How can a small protein grip a surface that mixes greasy side chains, exposed backbone and charges of both signs? Burying nonpolar groups pays, but every polar group stripped of water needs a new partner. That is the problem posed by this site on a Tox-REase-7 domain-containing protein from Skermanella stibiiresistens.

Target sequence: MTVSLNKRFGDAFEAAALSAIRSVVKKTRSYSHALRRITYPDARTDTFLAEVKSGAEVTLTPQIAAQLSIAKEEGLLYYLVVNMQTQVAPEVLARISSHAPSGAEGVAKGMVVRFETSSGKFFRY

Starting binder, a nanobody: QVQLVESGGGLVQAGGSLRLSCAASGFTLSESNSYWYRQAPGKEREWVAAIFQLFGLTEYADSVKGRFTISRDNAKNTVYLQMNSLKPEDTAVYYCYVIRRGDYWGQGTQVTVSA

Here is the predicted structure of the unmutated complex.
């Protein structure tokens, strides 16, 4: 079985991004009570859940919806880390706020950030 | 037990500077983001600044960009807000805020800017 070039590139991006946020974690089984769904975020700590995506587009999949729900339920930050070219759907962007502590239903506190593998730096989406 | 204690507020003339501090205990600030909010009399609490340590990023409300700087000292487990070129409209109680399995607010520190 041959791993595609896109999968190897995506795996390398994920490893670099997780190393840059100093996360040495196995994907941890997490459960959304509201959506009754199991998901495995790429990183999970006492303060945040993080998902790393290197594809061309990120949409509101059941996986991402469950992760957002869990972040809300458990009082955690939600980070979505993407590459410099990834397009994140407006529906996903609307559910993550970098500076609102309260008020908006269905909105997790957190950030969508870009990671540049060549520099090891993060940028605002 | 998480505690956040703000200090450094006071009375200052317009154009002056103050540095606010928020010392954290029972929690390591480097594990999360740190935020400053403020609440003027008769108004809702509004966001002022955030530091996203994991990413090396800071964000500011438009009303304070170029005048305020958020920073952090991990050795002292303390987040700061350097406020320069203060204006009367900056008068408010300033609150430190962090998130770690829930929301944590400091008690606030009063900043009063006289004309």
């Amino acid at each position: 079985m041959t791993v595609s070039l896109n999968k190897r590139f995506g795996d390398a991006f994920e490893a670099a991004a997780l190393s840059a946020i100093r996360s040495v974690v196995k994907k941890t089984r997490s459960y959304s009570h509201a959506l009754r769904r199991i998901t495995y975020p790429d990183a999970r700590t006492d303060t945040f859940l993080a998902e790393v995506k290197s594809g061309a587009e990120v949409t509101l999949t059941p996986q991402i919806a469950a992760q957002l729900s869990i972040a809300k339920e458990e009082g955690l930050l939600y980070y979505l880390v993407v590459n410099m070219q990834t397009q994140v759907a407006p529906e996903v962007l609307a559910r993550i706020s970098s500076h609102a502590p309260s008020g908006a239903e269905g909105v997790a506190k957190g950030m969508v950030v870009r990671f540049e593998t060549s520099s090891g730096k993060f940028f605002r989406y | 037990q998480v505690q956040l204690v703000e200090s450094g507020g006071g009375l200052v003339q317009a154009g002056g500077s103050l540095r606010l501090s928020c010392a954290a205990s029972g929690f390591t600030l480097s594990e999360s983001n740190s935020y400053w909010y403020r609440q003027a009399p008769g108004k809702e609490r509004e966001w002022v600044a955030a530091i996203f340590q994991l990413f090396g990023l800071t964000e500011y409300a438009d009303s304070v960009k170029g005048r305020f700087t958020i920073s952090r000292d991990n050795a002292k487990n303390t987040v700061y807000l350097q406020m320069n070129s203060l204006k009367p409209e900056d008068t408010a109680v300033y609150y430190c805020y962090v998130i770690r399995r829930g929301d944590y607010w400091g008690q606030g520190t009063q900043v009063t800017v006289s004309a």

Residues are numbered sequentially along each chain, not by an antibody scheme. All structures and binding changes here are computed, and none is measured at the bench. Each round mutates the parent sequence, meaning the best design so far, and is compared with it.

What does phenylalanine 55 to tyrosine do to affinity? In the binder's CDR2 loop, Phe55 nestles among target Ile21, Tyr79, Met111, Val113 and Phe122. Predicted affinity falls sharply. The variant cannot be placed reliably on the target, probably because the added hydroxyl finds neither room nor a partner in this largely nonpolar pocket.

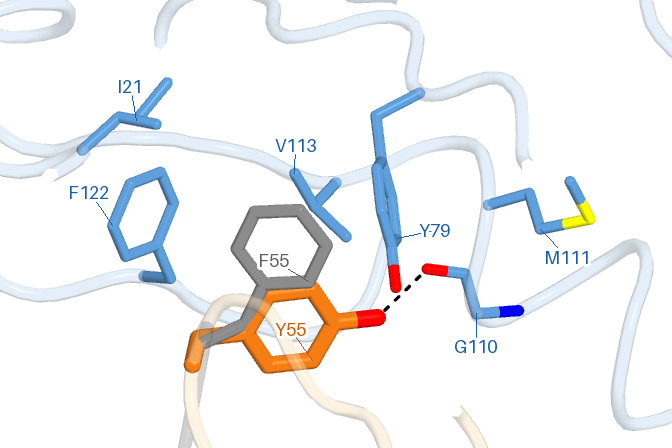
Phenylalanine 55 to tyrosine near target Ile21, Tyr79, Met111, Val113 and Phe122, with the old side chain gray, the new one orange and target residues blue. In every panel, a dashed line is a polar contact in that particular model; the text follows the consensus of the predictions, so the two can differ.

Where does leucine 57 to proline stand relative to the parent sequence? Leu57, also in CDR2, rests against target Phe123. The variant is predicted to fall far behind. No dependable binding arrangement emerges, and proline's rigid backbone may distort the loop that presents Phe55.

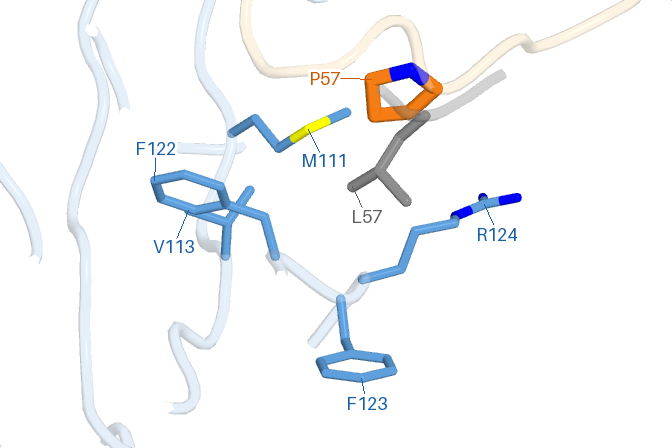
Leucine 57 to proline near target Met111, Phe123 and Arg124.

What's the verdict on serine 32 to histidine? Ser32, in CDR1, touches target Thr47. It is neutral, with predicted binding about unchanged. His32 makes no lasting contact, which suggests that the serine's contact matters little. The parent sequence stays.

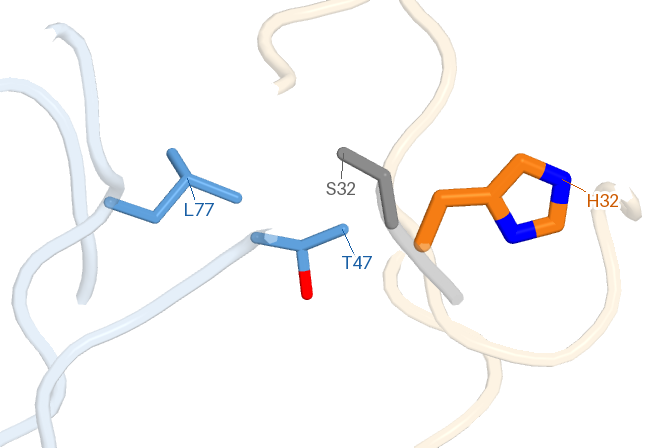
Serine 32 to histidine near target Thr47 and Leu77.

How does leucine 57 to valine affect affinity? The leucine is the one lying against target Phe123. There is no discernible computed effect, so leucine is kept. Val57 meets target Met111 and Arg124 instead. The position seems to tolerate a smaller side chain, which points to the backbone as proline's problem.

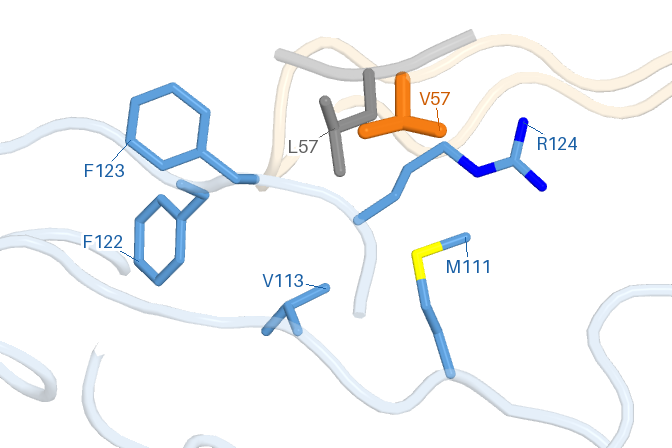
Leucine 57 to valine near target Met111, Phe123 and Arg124.

Where does arginine 101 to tyrosine place the binder? Arg101, in CDR3, forms salt bridges with target Asp46 and Glu74 and a backbone hydrogen bond with Gly75, though it also lies near the positive Arg44. The prediction puts the variant far behind, without a trustworthy fit. A neutral ring cannot replace those salt bridges, which probably outweigh any repulsion from Arg44.

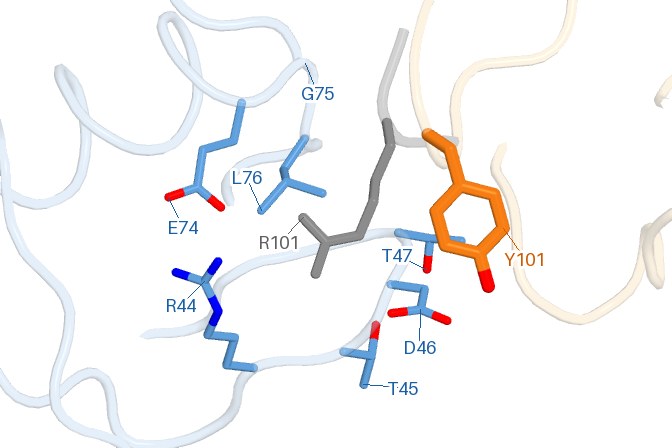
Arginine 101 to tyrosine, laid onto the earlier design's pose, near target Arg44, Asp46, Glu74 and Gly75.

What should we make of phenylalanine 27 to leucine? Phe27, in CDR1, leans on target Thr47. The result is very unfavourable, with much weaker predicted binding. Leu27 loses that contact and the interface rearranges: binder Tyr35 and Gln53 gain hydrogen bonds, while Phe55, Tyr97 and Ile99 each lose a partner. Such distant changes suggest that the ring helps hold CDR1 in shape.

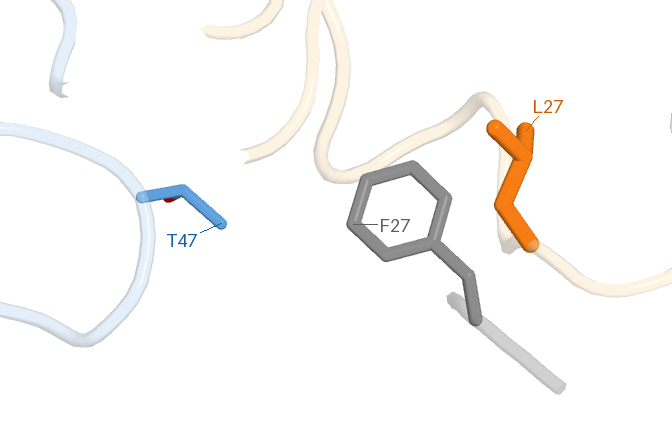
Phenylalanine 27 to leucine beside target Thr47.

What is the effect of leucine 54 to arginine? Leu54, in CDR2, contacts target Phe48 and Tyr79. Modelled affinity hardly moves, and the parent sequence stands. Arg54 lies along target Ile21 and Phe48 and hydrogen bonds to the Ile21 backbone. Its flexible hydrocarbon stem may substitute for leucine while its tip finds a polar partner.

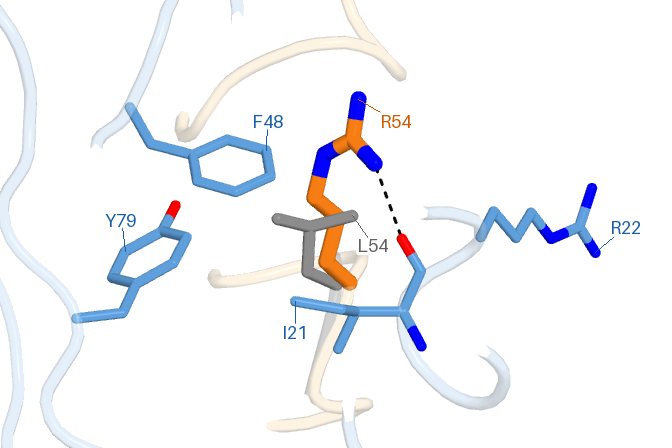
Leucine 54 to arginine near target Ile21, Arg22, Phe48 and Tyr79.

How does phenylalanine 55 to tyrosine, together with glycine 102 to arginine, compare with the parent sequence? Phe55 fills the nonpolar pocket, and Gly102 in CDR3 hydrogen bonds, backbone to backbone, with target Gly75. The pair is predicted to trail badly, and its placement is uncertain. Tyr55 alone does similar damage, so Arg102 offers no rescue but cannot be judged separately.

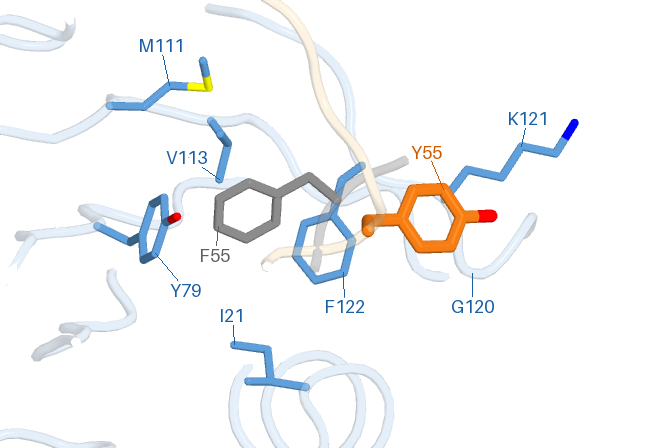
Phenylalanine 55 to tyrosine near target Ile21, Tyr79, Met111 and Phe122.

What's the verdict on phenylalanine 52 to methionine with aspartate 103 to threonine? Phe52, in CDR2, touches target Ser98 and Met111, while Asp103, in CDR3, forms a salt bridge with target Lys109. It is unfavourable, with weaker predicted binding. Met52 keeps only Met111, Thr103 trades the salt bridge for contact with target Ala104, and binder Asn33, Trp47 and Phe55 each lose a contact. Either mutation could be responsible.

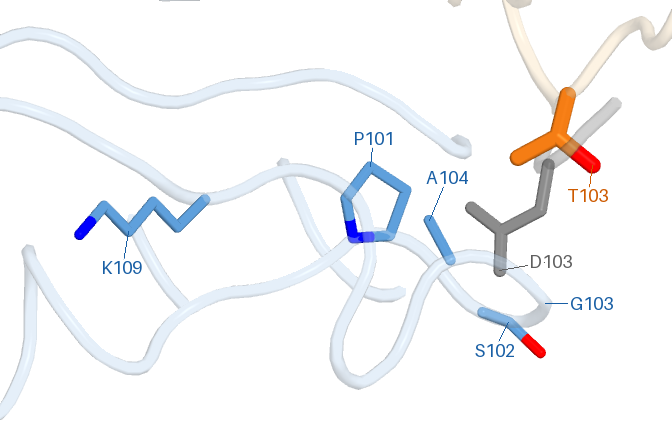
Aspartate 103 to threonine near target Ser102, Ala104 and Lys109.

Does glutamate 59 to aspartate change affinity? Glu59, in CDR2, hydrogen bonds to target Ser98, touches Met111 and forms a salt bridge with Arg124. No clear change is predicted, and glutamate stays. The shorter Asp59 reaches only Arg124 but keeps the salt bridge, so charge may count for more than length here.

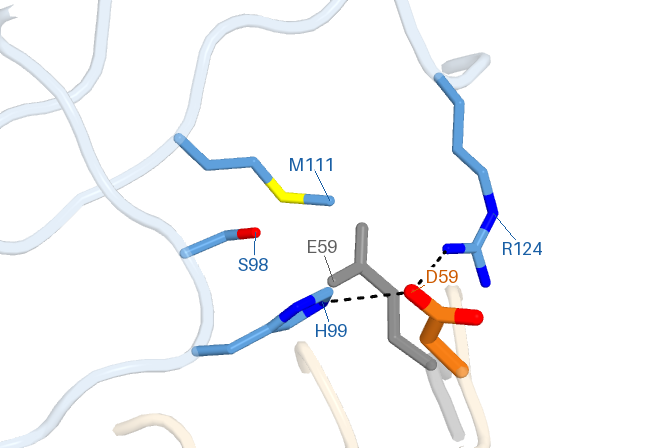
Glutamate 59 to aspartate near target Ser98, Met111 and Arg124.

Where does phenylalanine 52 to valine stand? The ring spans target Ser98 and Met111. The variant comes out behind the parent sequence in predicted binding. Val52 reaches only Met111, the binder shifts, and its Asn33, Trp47 and Glu59 lose contacts. Methionine also fails to reach Ser98, so a broad ring may be needed to seat this part of the interface.

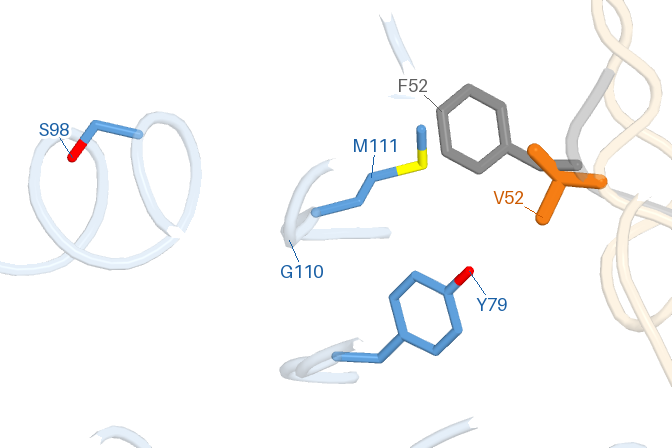
Phenylalanine 52 to valine near target Tyr79, Ser98 and Met111.

How should we judge asparagine 33 to phenylalanine? Asn33, in CDR1, touches target Leu77 and hydrogen bonds to Tyr79. The mutation is favourable: predicted binding improves, and this becomes the parent sequence. Phe33 spreads across target Leu77, Tyr79, Ser98 and Gly110. Covering this patch probably repays the lost hydrogen bond and a few contacts lost elsewhere. Binder Glu31 also gains contacts, but now sits near the negative target Asp46.

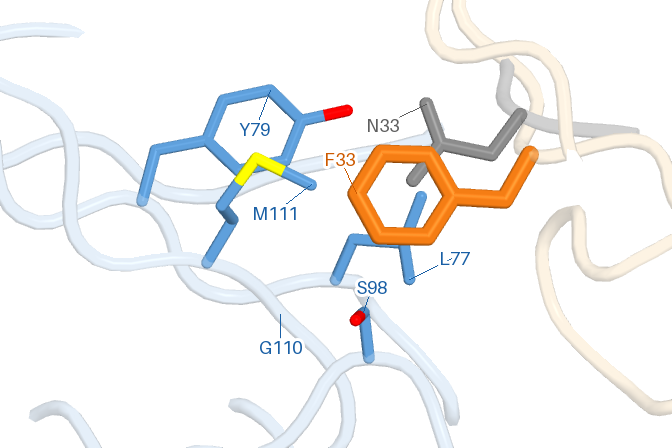
Asparagine 33 to phenylalanine near target Leu77, Tyr79, Ser98 and Gly110.

What does arginine 100 to valine do to affinity? Arg100, in CDR3, forms a salt bridge with target Asp46 and touches Thr47. Computed affinity is essentially the same, so arginine remains. Val100 keeps only the Thr47 contact. The salt bridge seems dispensable, perhaps because binder Arg101 also engages Asp46.

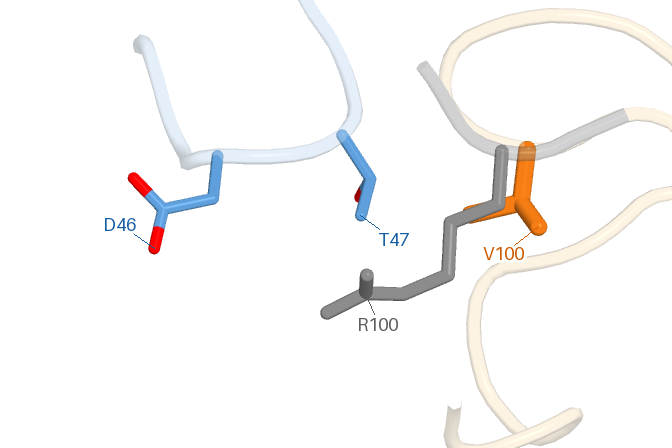
Arginine 100 to valine near target Asp46 and Thr47.

Where does phenylalanine 55 to tyrosine, combined with arginine 101 to proline, leave the binder? Phe55 occupies its pocket, while Arg101 now touches target Asp46 and Leu76 and hydrogen bonds to the Asp46 backbone. The variant is predicted to lag far behind, and no convincing complex forms. Proline cannot donate a hydrogen bond, but Tyr55 could explain the loss by itself.

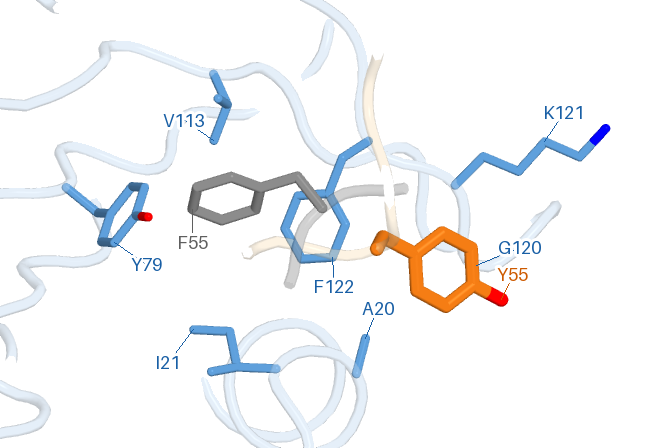
Phenylalanine 55 to tyrosine near target Ile21, Tyr79, Val113 and Phe122.

What's the verdict on serine 30 to aspartate with glutamate 31 to glycine? In CDR1, Ser30 has no regular partner, while Glu31 hydrogen bonds to target Thr45 and Thr47, touches Phe48 and lies near Asp46. It is favourable, with stronger predicted binding, and both mutations join the parent sequence. Asp30 forms a salt bridge with target Arg22, and Gly31 only grazes Thr47, Leu77 and Tyr79. Moving the negative charge from near an acid to near a base plausibly helps, though neither mutation is tested alone.

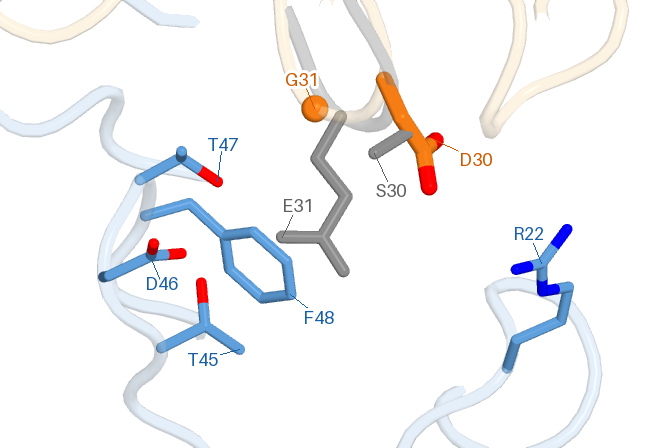
Serine 30 to aspartate and glutamate 31 to glycine near target Arg22, Asp46 and Thr47.

How is affinity affected by leucine 54 to phenylalanine? Leu54 now sits against target Ile21 and Tyr79. Predicted affinity decreases. Phe54 keeps both partners and adds target Arg22 and Phe48, so the contacts do not explain the loss. Since arginine is tolerated in an earlier parent sequence, rigidity may be more of a problem than size.

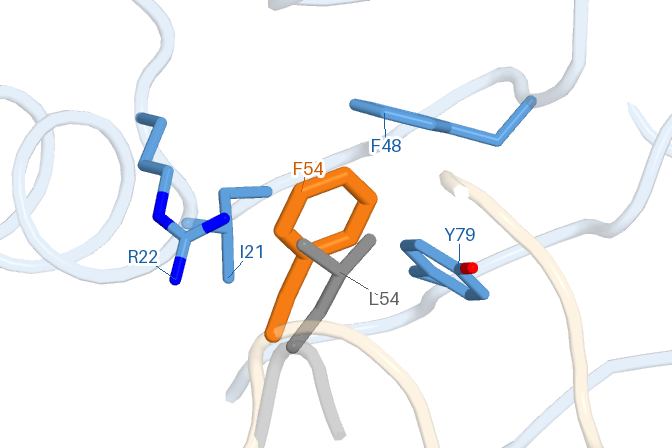
Leucine 54 to phenylalanine near target Ile21, Arg22, Phe48 and Tyr79.

How does alanine 50 to histidine measure up to the parent sequence? Ala50, in CDR2, just brushes target His99. The variant falls far behind in the prediction. His50 makes only glancing contact with target Ser98 and His99, and binder Tyr35 loses its contact with Ser98. The larger ring may crowd its neighbours while adding little of its own.

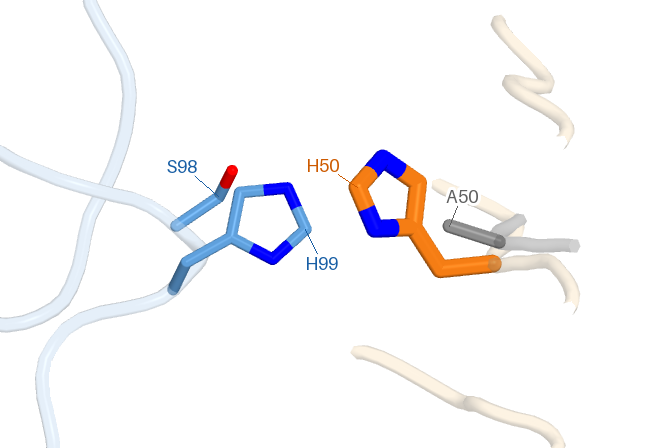
Alanine 50 to histidine near target Ser98 and His99.

What's the verdict on phenylalanine 55 to asparagine? Phe55 still sits among target Ile21, Tyr79, Met111, Val113 and Phe122. It is strongly unfavourable, with much weaker computed binding. Asn55 holds no lasting contact, and binder Gln53 and Leu54 pick up contacts with target Tyr79 and Phe122, respectively. As with tyrosine, the likely cause is a polar group offered to a greasy pocket, here with less bulk to fill it.

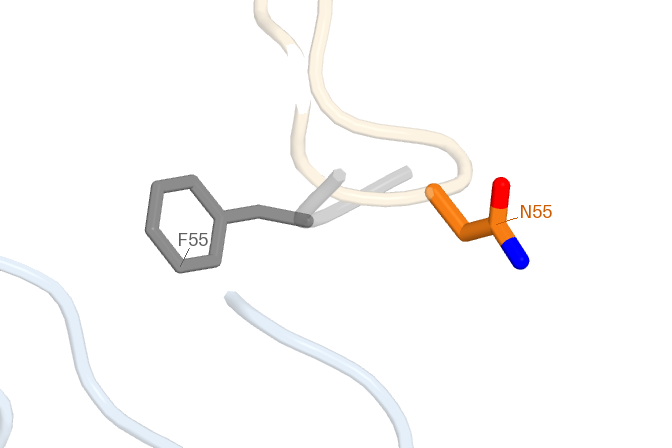
Phenylalanine 55 to asparagine, with the old binder laid onto the new pose and no target residue close enough to draw.

What effect does isoleucine 99 to phenylalanine have? Ile99, in the binder's CDR3, touches target Leu77 and Lys109. Predicted affinity increases, and the mutation is carried forward. Phe99 keeps both contacts and also reaches target Gly75. The flat ring probably covers more of the surface formed by Leu77 and the hydrocarbon stem of Lys109.

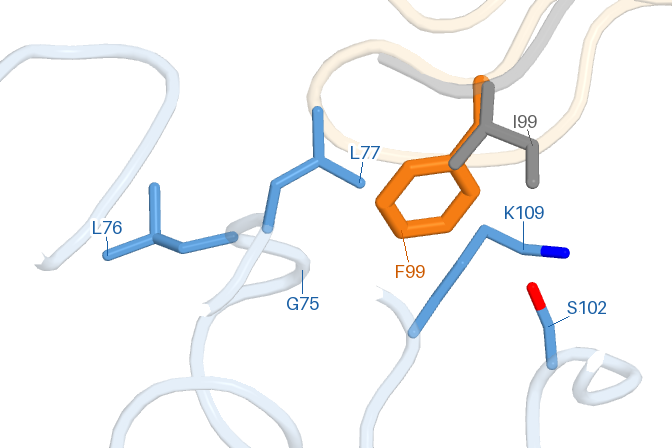
Isoleucine 99 to phenylalanine near target Gly75, Leu77 and Lys109.

That variant is the best design overall, carrying Asp30, Gly31, Phe33 and Phe99. It is predicted to bind far better than the starting nanobody, and its interface is modelled with confidence.

Final sequence: QVQLVESGGGLVQAGGSLRLSCAASGFTLDGSFSYWYRQAPGKEREWVAAIFQLFGLTEYADSVKGRFTISRDNAKNTVYLQMNSLKPEDTAVYYCYVFRRGDYWGQGTQVTVSA

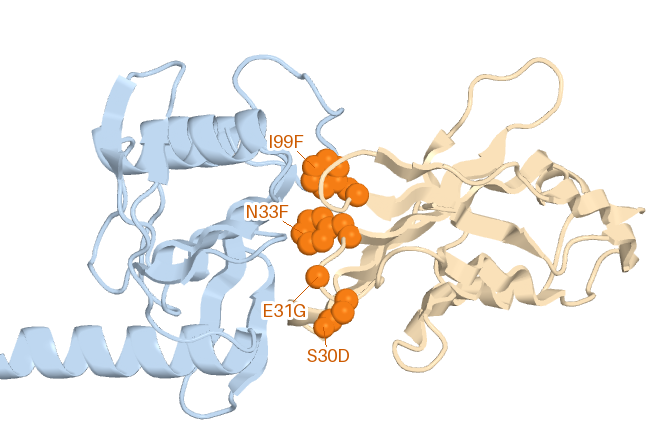
The whole final complex, with the target pale blue, the binder pale orange and side chains that differ from the start as orange spheres.

For this target, the predictions favor a core of nonpolar aromatic rings. Binder Phe55 fills the pocket of target Ile21, Tyr79, Met111, Val113 and Phe122, and Phe52 spans target Ser98 and Met111. Binder Phe33 and Phe99 share target Leu77, reaching toward Tyr79 and Lys109 respectively. Phe27 is also worth keeping, probably for loop shape.

Around that core, the predictions favor complementary polar groups: binder Arg101 by target Asp46 and Gly75, an acid at binder position 59 for target Arg124, and Asp30 facing target Arg22, adopted together with Gly31. Binder positions 32 and 100 each tolerate the one substitution tried, while 54 accepts arginine and 57 valine. The changes to avoid are polar groups at 55, valine at 52, leucine at 27, tyrosine at 101, proline at 57, histidine at 50 and phenylalanine at 54. An added ring is predicted to help only where the target seems to offer a surface that fits it.